Mutating a minibinder against a bacterial YbjN domain-containing protein

The target was a bacterial YbjN domain-containing protein: MTKAKKFAVPGIRQISGGKDPLRLVKDFIIRMGFDPDRCQREVTLDNARWMVPTGEDEELEVLLEGLRTKTETTIYMGVNIVTVPIRGAYDLLAAALEIADGLIGIKVSLVGHYLVLSASLGAADISVDDIEYHYKLIVAQRSWFRDALADELGWDELNIS

The starting minibinder was: MKRARKRSRQYHRLLSYAKDNGLMDPDAVEEAEDILDELDDVIDNPKDEKEARKRIFELMREFLVVFLVNAADMPVPIFLKILNSN

Predicted complex (target, then binder):
């Protein structure tokens, strides 16, 4: 719940940072040099989803949730790190949990058969620069995490697909 | 150490771009340069392989903290190009 409460004062207009989250994500994609319409996937009344390139045929998911049904829309940004194999899953997951302690401002989770690096943000009072910063955090740390994981396990190559 | 050398090259390219384009405060550039100098030294002159691996991991993380906070204005297309380079 609210930790701090804005108090309306007569003669002072309260300005929320209530920029349109859809416009913010589209502006971010344009700044990256991509076409938002080509990146767009699902759009409903409450959710919007894009896949944004990160190089080498990989993509980052951007998901807006609660556009109409929640007090605050959330922005999820996530990438797959590695496919978790049937054999050796325990060793991989254990190593990943140890490496995760070093993550900066993002988290790792198991989603289906993938380890996923992600951040979730409240959309109030954020800017295109905030979205861009988290994109950079995720992309840079994906490489770092993969390096550390492969090194810990002694594997020459991770299954990324 | 092959992956570490590739990553070090990428980090050096990130820092060089930020320095050449005035994207980072000079004190932050110096801090990042010191981190990368130590990183390269550990990669090239490991005393104990297990301890070197841990230190490399720490130094890469320290570089990312300094760089990402201080070079926020770096264009994403350039950032991606460098991080996907050899």
């Amino acid at each position: 719940m609210t930790k701090a409460k804005k108090f309306a004062v007569p003669g002072i207009r309260q300005i929320s940072g209530g920029k349109d989250p859809l416009r913010l994500v589209k502006d971010f994609i344009i700044r990256m040099g991509f076409d938002p319409d080509r990146c767009q996937r699902e759009v409903t009344l409450d959710n919007a989803r894009w896949m944004v390139p990160t190089g080498e045929d990989e993509e980052l998911e951007v998901l807006l949730e609660g556009l109409r049904t929640k007090t605050e829309t959330t922005i999820y940004m996530g990438v797959n790190i590695v496919t978790v194999p049937i054999r050796g899953a325990y060793d991989l997951l254990a190593a990943a949990l140890e490496i995760a302690d070093g993550l900066i401002g993002i988290k790792v989770s198991l989603v289906g058969h993938y380890l996923v690096l992600s951040a979730s943000l409240g959309a109030a009072d954020i800017s295109v620069d905030d979205i861009e910063y988290h994109y950079k955090l995720i992309v840079a740390q994906r490489s770092w995490f993969r390096d550390a994981l492969a090194d810990e396990l002694g594997w020459d190559e991770l299954n990324i697909s | 150490m092959k992956r570490a050398r590739k990553r070090s090259r990428q980090y050096h390219r990130l820092l060089s771009y930020a320095k050449d384009n005035g994207l980072m405060d000079p004190d932050a550039v110096e801090e990042a340069e010191d981190i990368l100098d130590e990183l390269d030294d550990v990669i090239d002159n490991p005393k104990d392989e297990k301890e070197a691996r841990k230190r490399i991991f720490e130094l890469m993380r320290e570089f990312l903290v300094v760089f990402l906070v201080n070079a926020a204005d770096m264009p994403v297309p350039i950032f991606l190009k460098i991080l996907n380079s050899n």

Every complex described here was modeled, and every binding outcome was predicted rather than measured.

1. Think of the binder mutations Met74Leu+Val76Ser+Asn84Phe as a large downgrade to predicted binding. Val76 had rested against target Met32, Glu132 and Tyr135; serine hydrogen-bonded to Glu132 but kept only the Met32 packing. Phe84 traded a hydrogen bond to the target's Thr54 backbone for packing nearby, while Leu74 preserved a backbone bond to target Lys136. The cost probably arose at 76 or 84, and the starting design stayed.

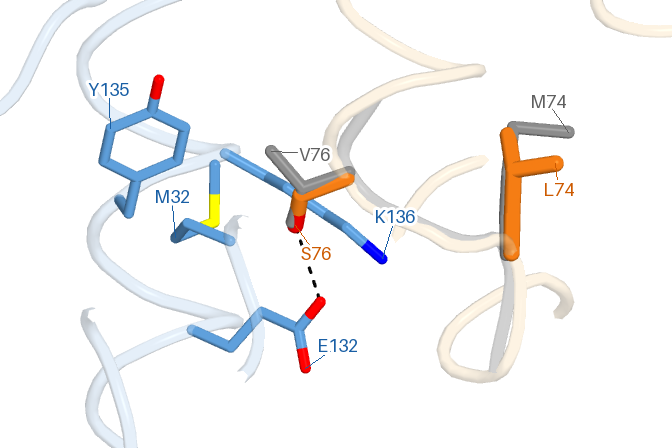
Val76Ser and Met74Leu near target Met32, Glu132 and Lys136, with old side chains gray, new ones orange and target residues blue. The close-ups each come from a single predicted structure, whose polar contacts are dashed; only those that persist from model to model count as bonds in the text.

2. For Arg61Gln+Asn84Tyr, the computed call was improved binding. Arg61, in the binder's third helix, had only packed against the target; glutamine hydrogen-bonded to target Gln141 and the Gly102 backbone. In the fourth helix, Tyr84 kept the bond to target Thr54, adding packing and a bond to target Arg142. Either mutation could have helped, and both were carried forward.

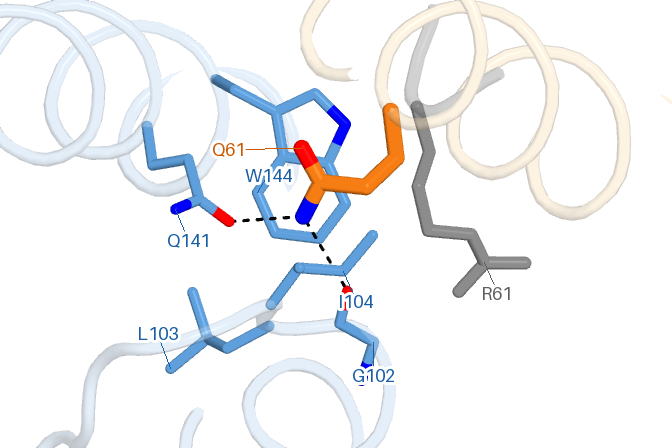
Arg61Gln among target Gly102, Ile104, Gln141 and Trp144.

3. What Val69Pro+Pro77Lys+Tyr84Asn produced was essentially unaltered binding in the prediction. Asn84 gave up tyrosine's extra contacts, while Lys77 leaned on target Met32, which proline had only grazed. Position 69 hardly reached the target either way. Gains and losses may have canceled, and the variant was set aside.

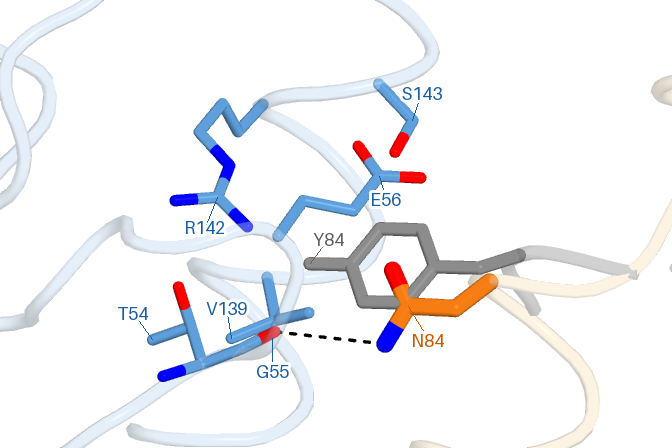
Tyr84Asn beside target Thr54, Gly55, Glu56 and Arg142.

4. Arg7Ser+Arg53Tyr+Leu68Phe amounted to a steep predicted downgrade from the best design so far. Two salt bridges disappeared, from Arg7 to target Asp147 and from Arg53 to target Asp151, while the bulkier Phe68 added contact with target Ala140. Lost charge pairing or crowding could have been responsible, and none of these mutations was kept.

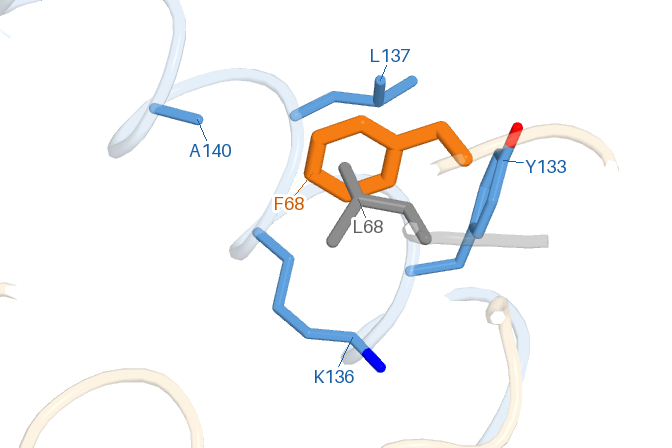
Leu68Phe against target Tyr133, Lys136, Leu137 and Ala140.

5. The call on Phe57His+Pro77Lys+Tyr84Asn was stronger predicted binding, making this the best design so far. His57, in the third helix, packed less widely than phenylalanine but hydrogen-bonded to target Asp151, something a plain hydrocarbon ring could not do. The other two mutations made the same contacts as in the neutral third variant. That pointed toward histidine, although the absence of Val69Pro kept the comparison from being clean.

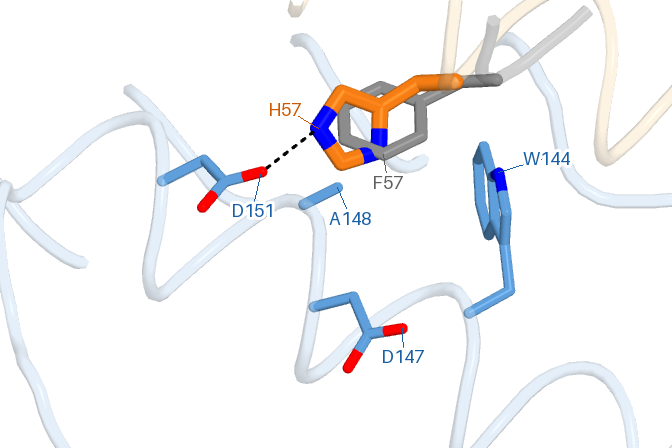
Phe57His near target Trp144, Asp147, Ala148 and Asp151.

6. What Arg7Glu+Val76Glu+Leu83Phe produced was far weaker predicted binding, and it was dropped. The complex could not be modeled reliably, leaving only the old contacts as clues. Arg7 had paired with target Asp147 and Val76 had touched target Glu132, so both glutamates plausibly met repulsion. Phe83 added bulk where leucine had fitted against target Val139 and Ala140.

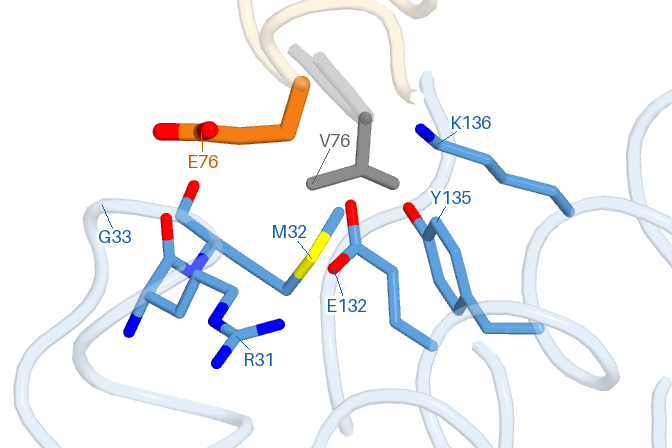
Val76Glu with target Met32, Glu132, Tyr135 and Lys136.

7. Think of Gln61Arg+Met74Ile as neutral for modeled binding. Arg61 lost the hydrogen bond to target Gln141 but held the one to the Gly102 backbone. In the binder's loop, Ile74 still bonded to target Lys136 through its own backbone, which may explain why the side chain swap mattered little. Neither mutation was retained.

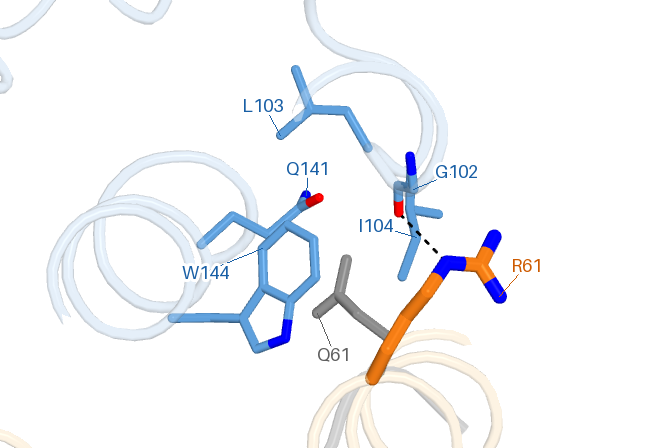
Gln61Arg beside target Gly102, Gln141 and Trp144.

8. For Arg53Leu+Val65Gln+Val69Pro, all in the third helix, the prediction was improved binding, and the three were carried forward. Leu53 still lay against target Asp151 but had no salt bridge, Gln65 met target Ile104 as valine had, and Pro69 remained at the fringe, near target Tyr133. These contacts did not explain the gain, though the salt bridge at 53 was evidently dispensable here.

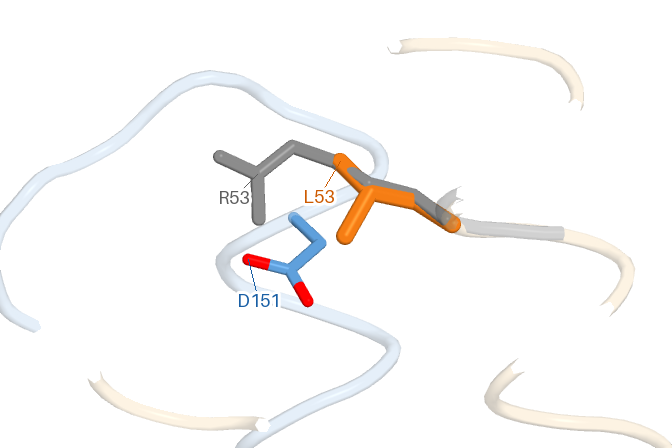
Arg53Leu next to target Asp151.

9. What came of Arg7Glu+Val76Tyr was much weaker computed binding. Glu7, in the first helix, replaced the salt bridge to target Asp147 with a close approach of two negative charges. Tyr76 bonded to the target backbone from Arg31 to Gly33, but left valine's seat on target Glu132, Tyr135 and Lys136. Repulsion and lost packing apparently outweighed the new hydrogen bonds, and the variant was discarded.

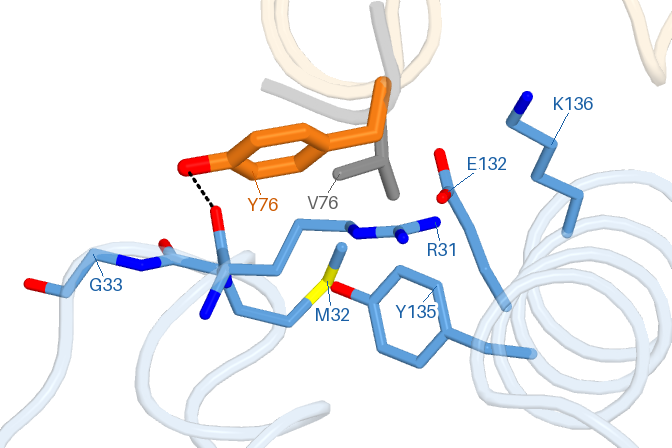
Val76Tyr among target Arg31, Met32, Gly33 and Glu132.

10. Gln61Arg+Met74Leu came out as a neutral change in predicted binding and was not adopted. Arg61 again kept the bond to target Gly102 and lost the one to Gln141, this time also touching target Ile104. Leu74 maintained the backbone bond to target Lys136, suggesting that several aliphatic side chains could serve in this loop.

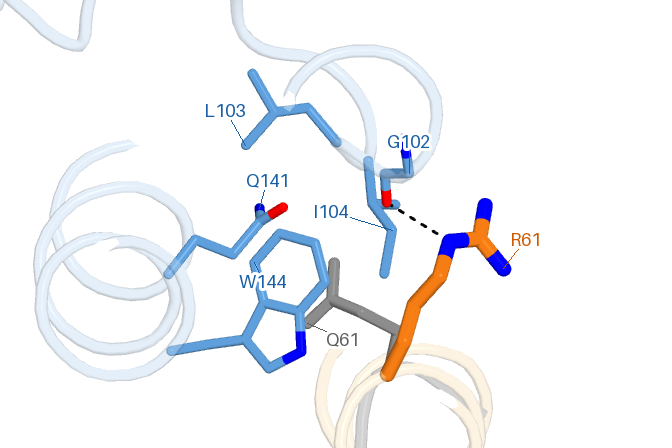
Gln61Arg with target Gly102, Ile104, Gln141 and Trp144.

11. The computed verdict on Ala71Asp+Met74Arg+Val76Phe was binding far below the best design so far, which stayed in place. No trustworthy arrangement of the complex emerged. Two charges had entered the loop beside target Lys136, and a large ring had replaced the compact Val76. Either might have disturbed the fit, but there were no dependable new contacts to check.

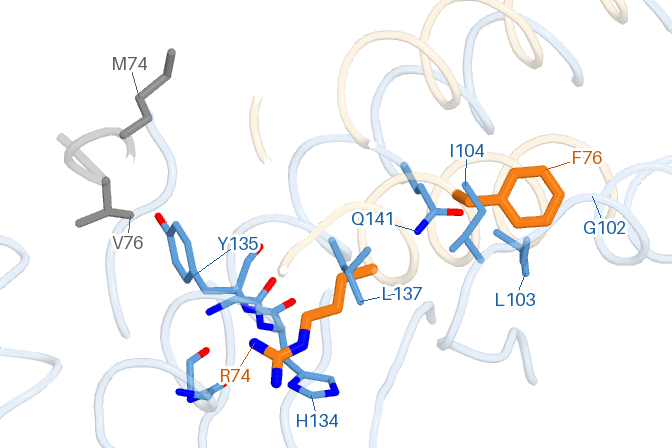
Val76Phe and Met74Arg overlaid on the earlier design's pose, with target Ile104, Tyr133, Tyr135 and Leu137.

12. Arg3Thr+Arg7Asp+Phe79Leu produced far weaker predicted binding and was rejected. Thr3 lost arginine's salt bridge to target Asp151 and its bonds to the backbone of target Trp155 and Asp156. Asp7 put a like charge beside target Asp147, and Leu79 no longer reached target Ala140. Stripping positive charge from a helix facing this acidic patch was a likely contributor.

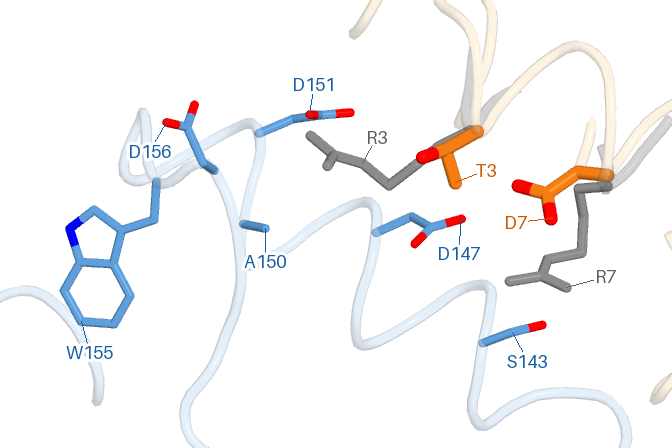
Arg3Thr and Arg7Asp near target Asp147, Asp151, Trp155 and Asp156.

13. Think of Lys54His+Met60Phe as making little difference to expected binding. His54 hydrogen-bonded to target Glu152, which lysine had scarcely reached, and Phe60 took over methionine's packing against target Trp144. An extra hydrogen bond thus brought no evident benefit, perhaps because water competes for such partners. The best design so far was unchanged.

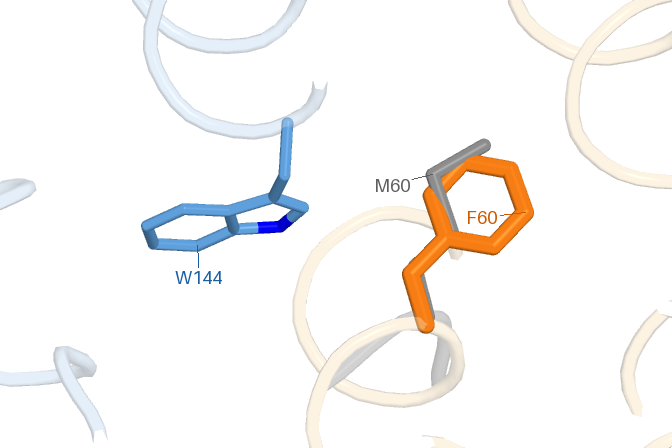
Met60Phe against target Trp144.

14. For Met60Gln+Leu80His+Leu83Arg, the call was weakened binding in the model, and the variant was left behind. Gln60 nearly lost touch with target Trp144. His80 gained a bond to target Tyr135, and Arg83 bonded to target Ser143 and the Val139 backbone, but it left Ala140 and approached the target's positive Arg142. The new polar contacts seemingly did not repay the loss of three hydrophobic side chains.

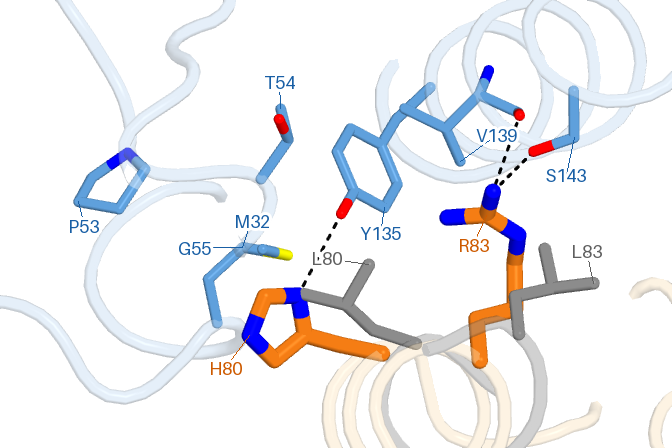
Leu80His and Leu83Arg among target Thr54, Tyr135, Val139 and Ser143.

15. What Arg3Lys+Met60Val+Leu83Val produced was weaker predicted binding, so it was not kept. Lys3 preserved the salt bridge to target Asp151, but not the bonds arginine had made to the target backbone. Val60 still met target Trp144, whereas the shorter Val83 largely withdrew from target Val139 and Ala140. Reach and shape appeared to matter even when charge and hydrophobic character were conserved.

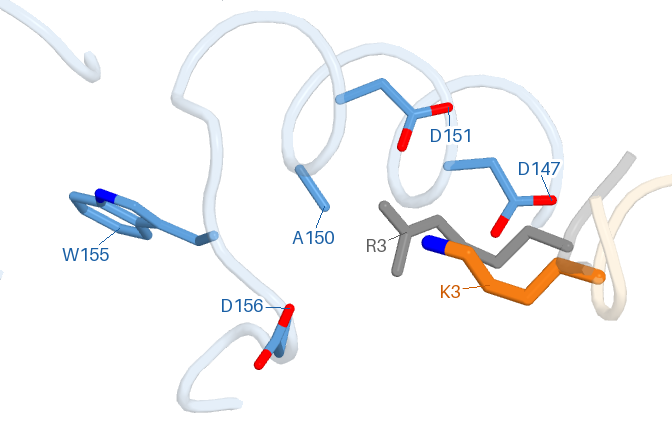
Arg3Lys beside target Asp151, Trp155 and Asp156.

16. Arg7Leu+Gln61Met+Phe79Glu was a severe downgrade to predicted binding and went no further. The binder's placement was uncertain, so any explanation was tentative. Leucine could not form a salt bridge with target Asp147, methionine lacked glutamine's hydrogen-bonding amide, and glutamate put a charge where Phe79 had covered target Lys136 and Ala140.

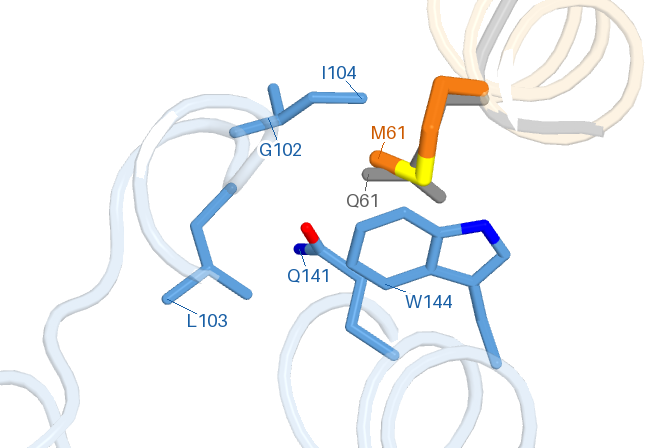
Gln61Met superimposed on the earlier design's pose, with target Gly102, Gln141 and Trp144.

17. The prediction for Lys54Arg+Leu64Lys+Leu68Phe was sharply weakened binding, and the best design so far stood. The model settled on no reliable complex. Lys54 had been peripheral, but Leu64 and Leu68 had sat on target Ala140 and Leu137. A charge or a larger ring may have been hard to accommodate against that nonpolar surface.

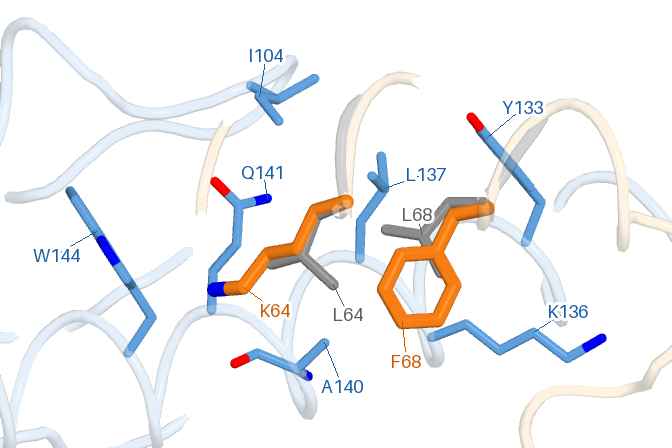
Leu64Lys and Leu68Phe placed on the earlier design's pose, with target Leu137, Ala140 and Trp144.

18. What Arg7His+Leu64Asp yielded was much weaker predicted binding, again without a dependable structure, and it was dropped. Histidine, shorter and mostly uncharged, was probably a poor substitute opposite target Asp147. Aspartate at 64 would likely have had to shed water against target Ala140, which offered no compensating charge.

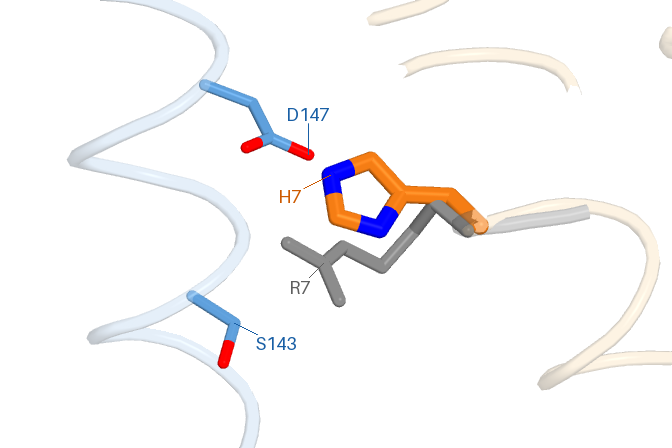
Arg7His laid over the earlier design's pose, with target Ser143 and Asp147.

The best design overall was variant 8, predicted to bind far better than the start, with a confidently modeled interface. It carried Arg53Leu+Phe57His+Arg61Gln+Val65Gln+Val69Pro+Pro77Lys, position 84 having returned to asparagine.

Its sequence was: MKRARKRSRQYHRLLSYAKDNGLMDPDAVEEAEDILDELDDVIDNPKDEKEALKRIHELMQEFLQVFLPNAADMPVKIFLKILNSN

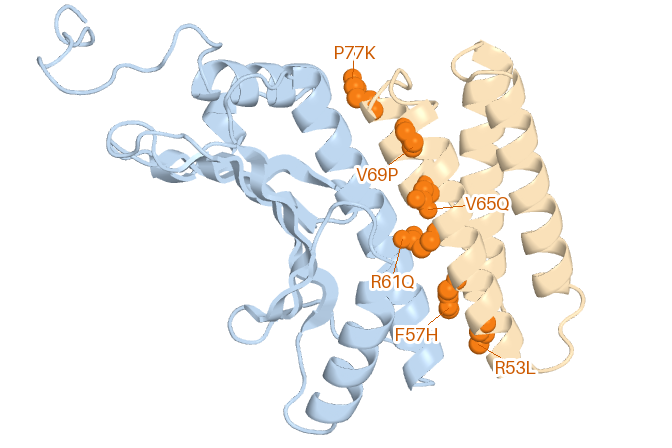
The whole final complex, with the target pale blue, the binder pale orange and side chains that differ from the start as orange spheres.

So what did this target want? The predictions favored arginines at binder positions 3 and 7, facing target Asp151 and Asp147. They favored hydrophobic Leu64, Leu68, Phe79 and Leu83 along the target helix from Lys136 to Ala140, and a compact valine at 76 by target Met32 and Tyr135. Every variant that altered one of these binder residues fared worse, although mutations always came in groups, so individual roles remained inferences.

Around that core, the favored design offered hydrogen bonds from His57 to target Asp151, from Gln61 to target Gly102, from Asn84 to target Thr54, and from the loop backbone to target Lys136. Arginine at 61, leucine or isoleucine at 74 and phenylalanine at 60 appeared tolerated. The predictions argued against acids facing the target's acidic residues, charges in the hydrophobic core, bulky rings at 68 or 76, and giving up packing merely to gain a hydrogen bond.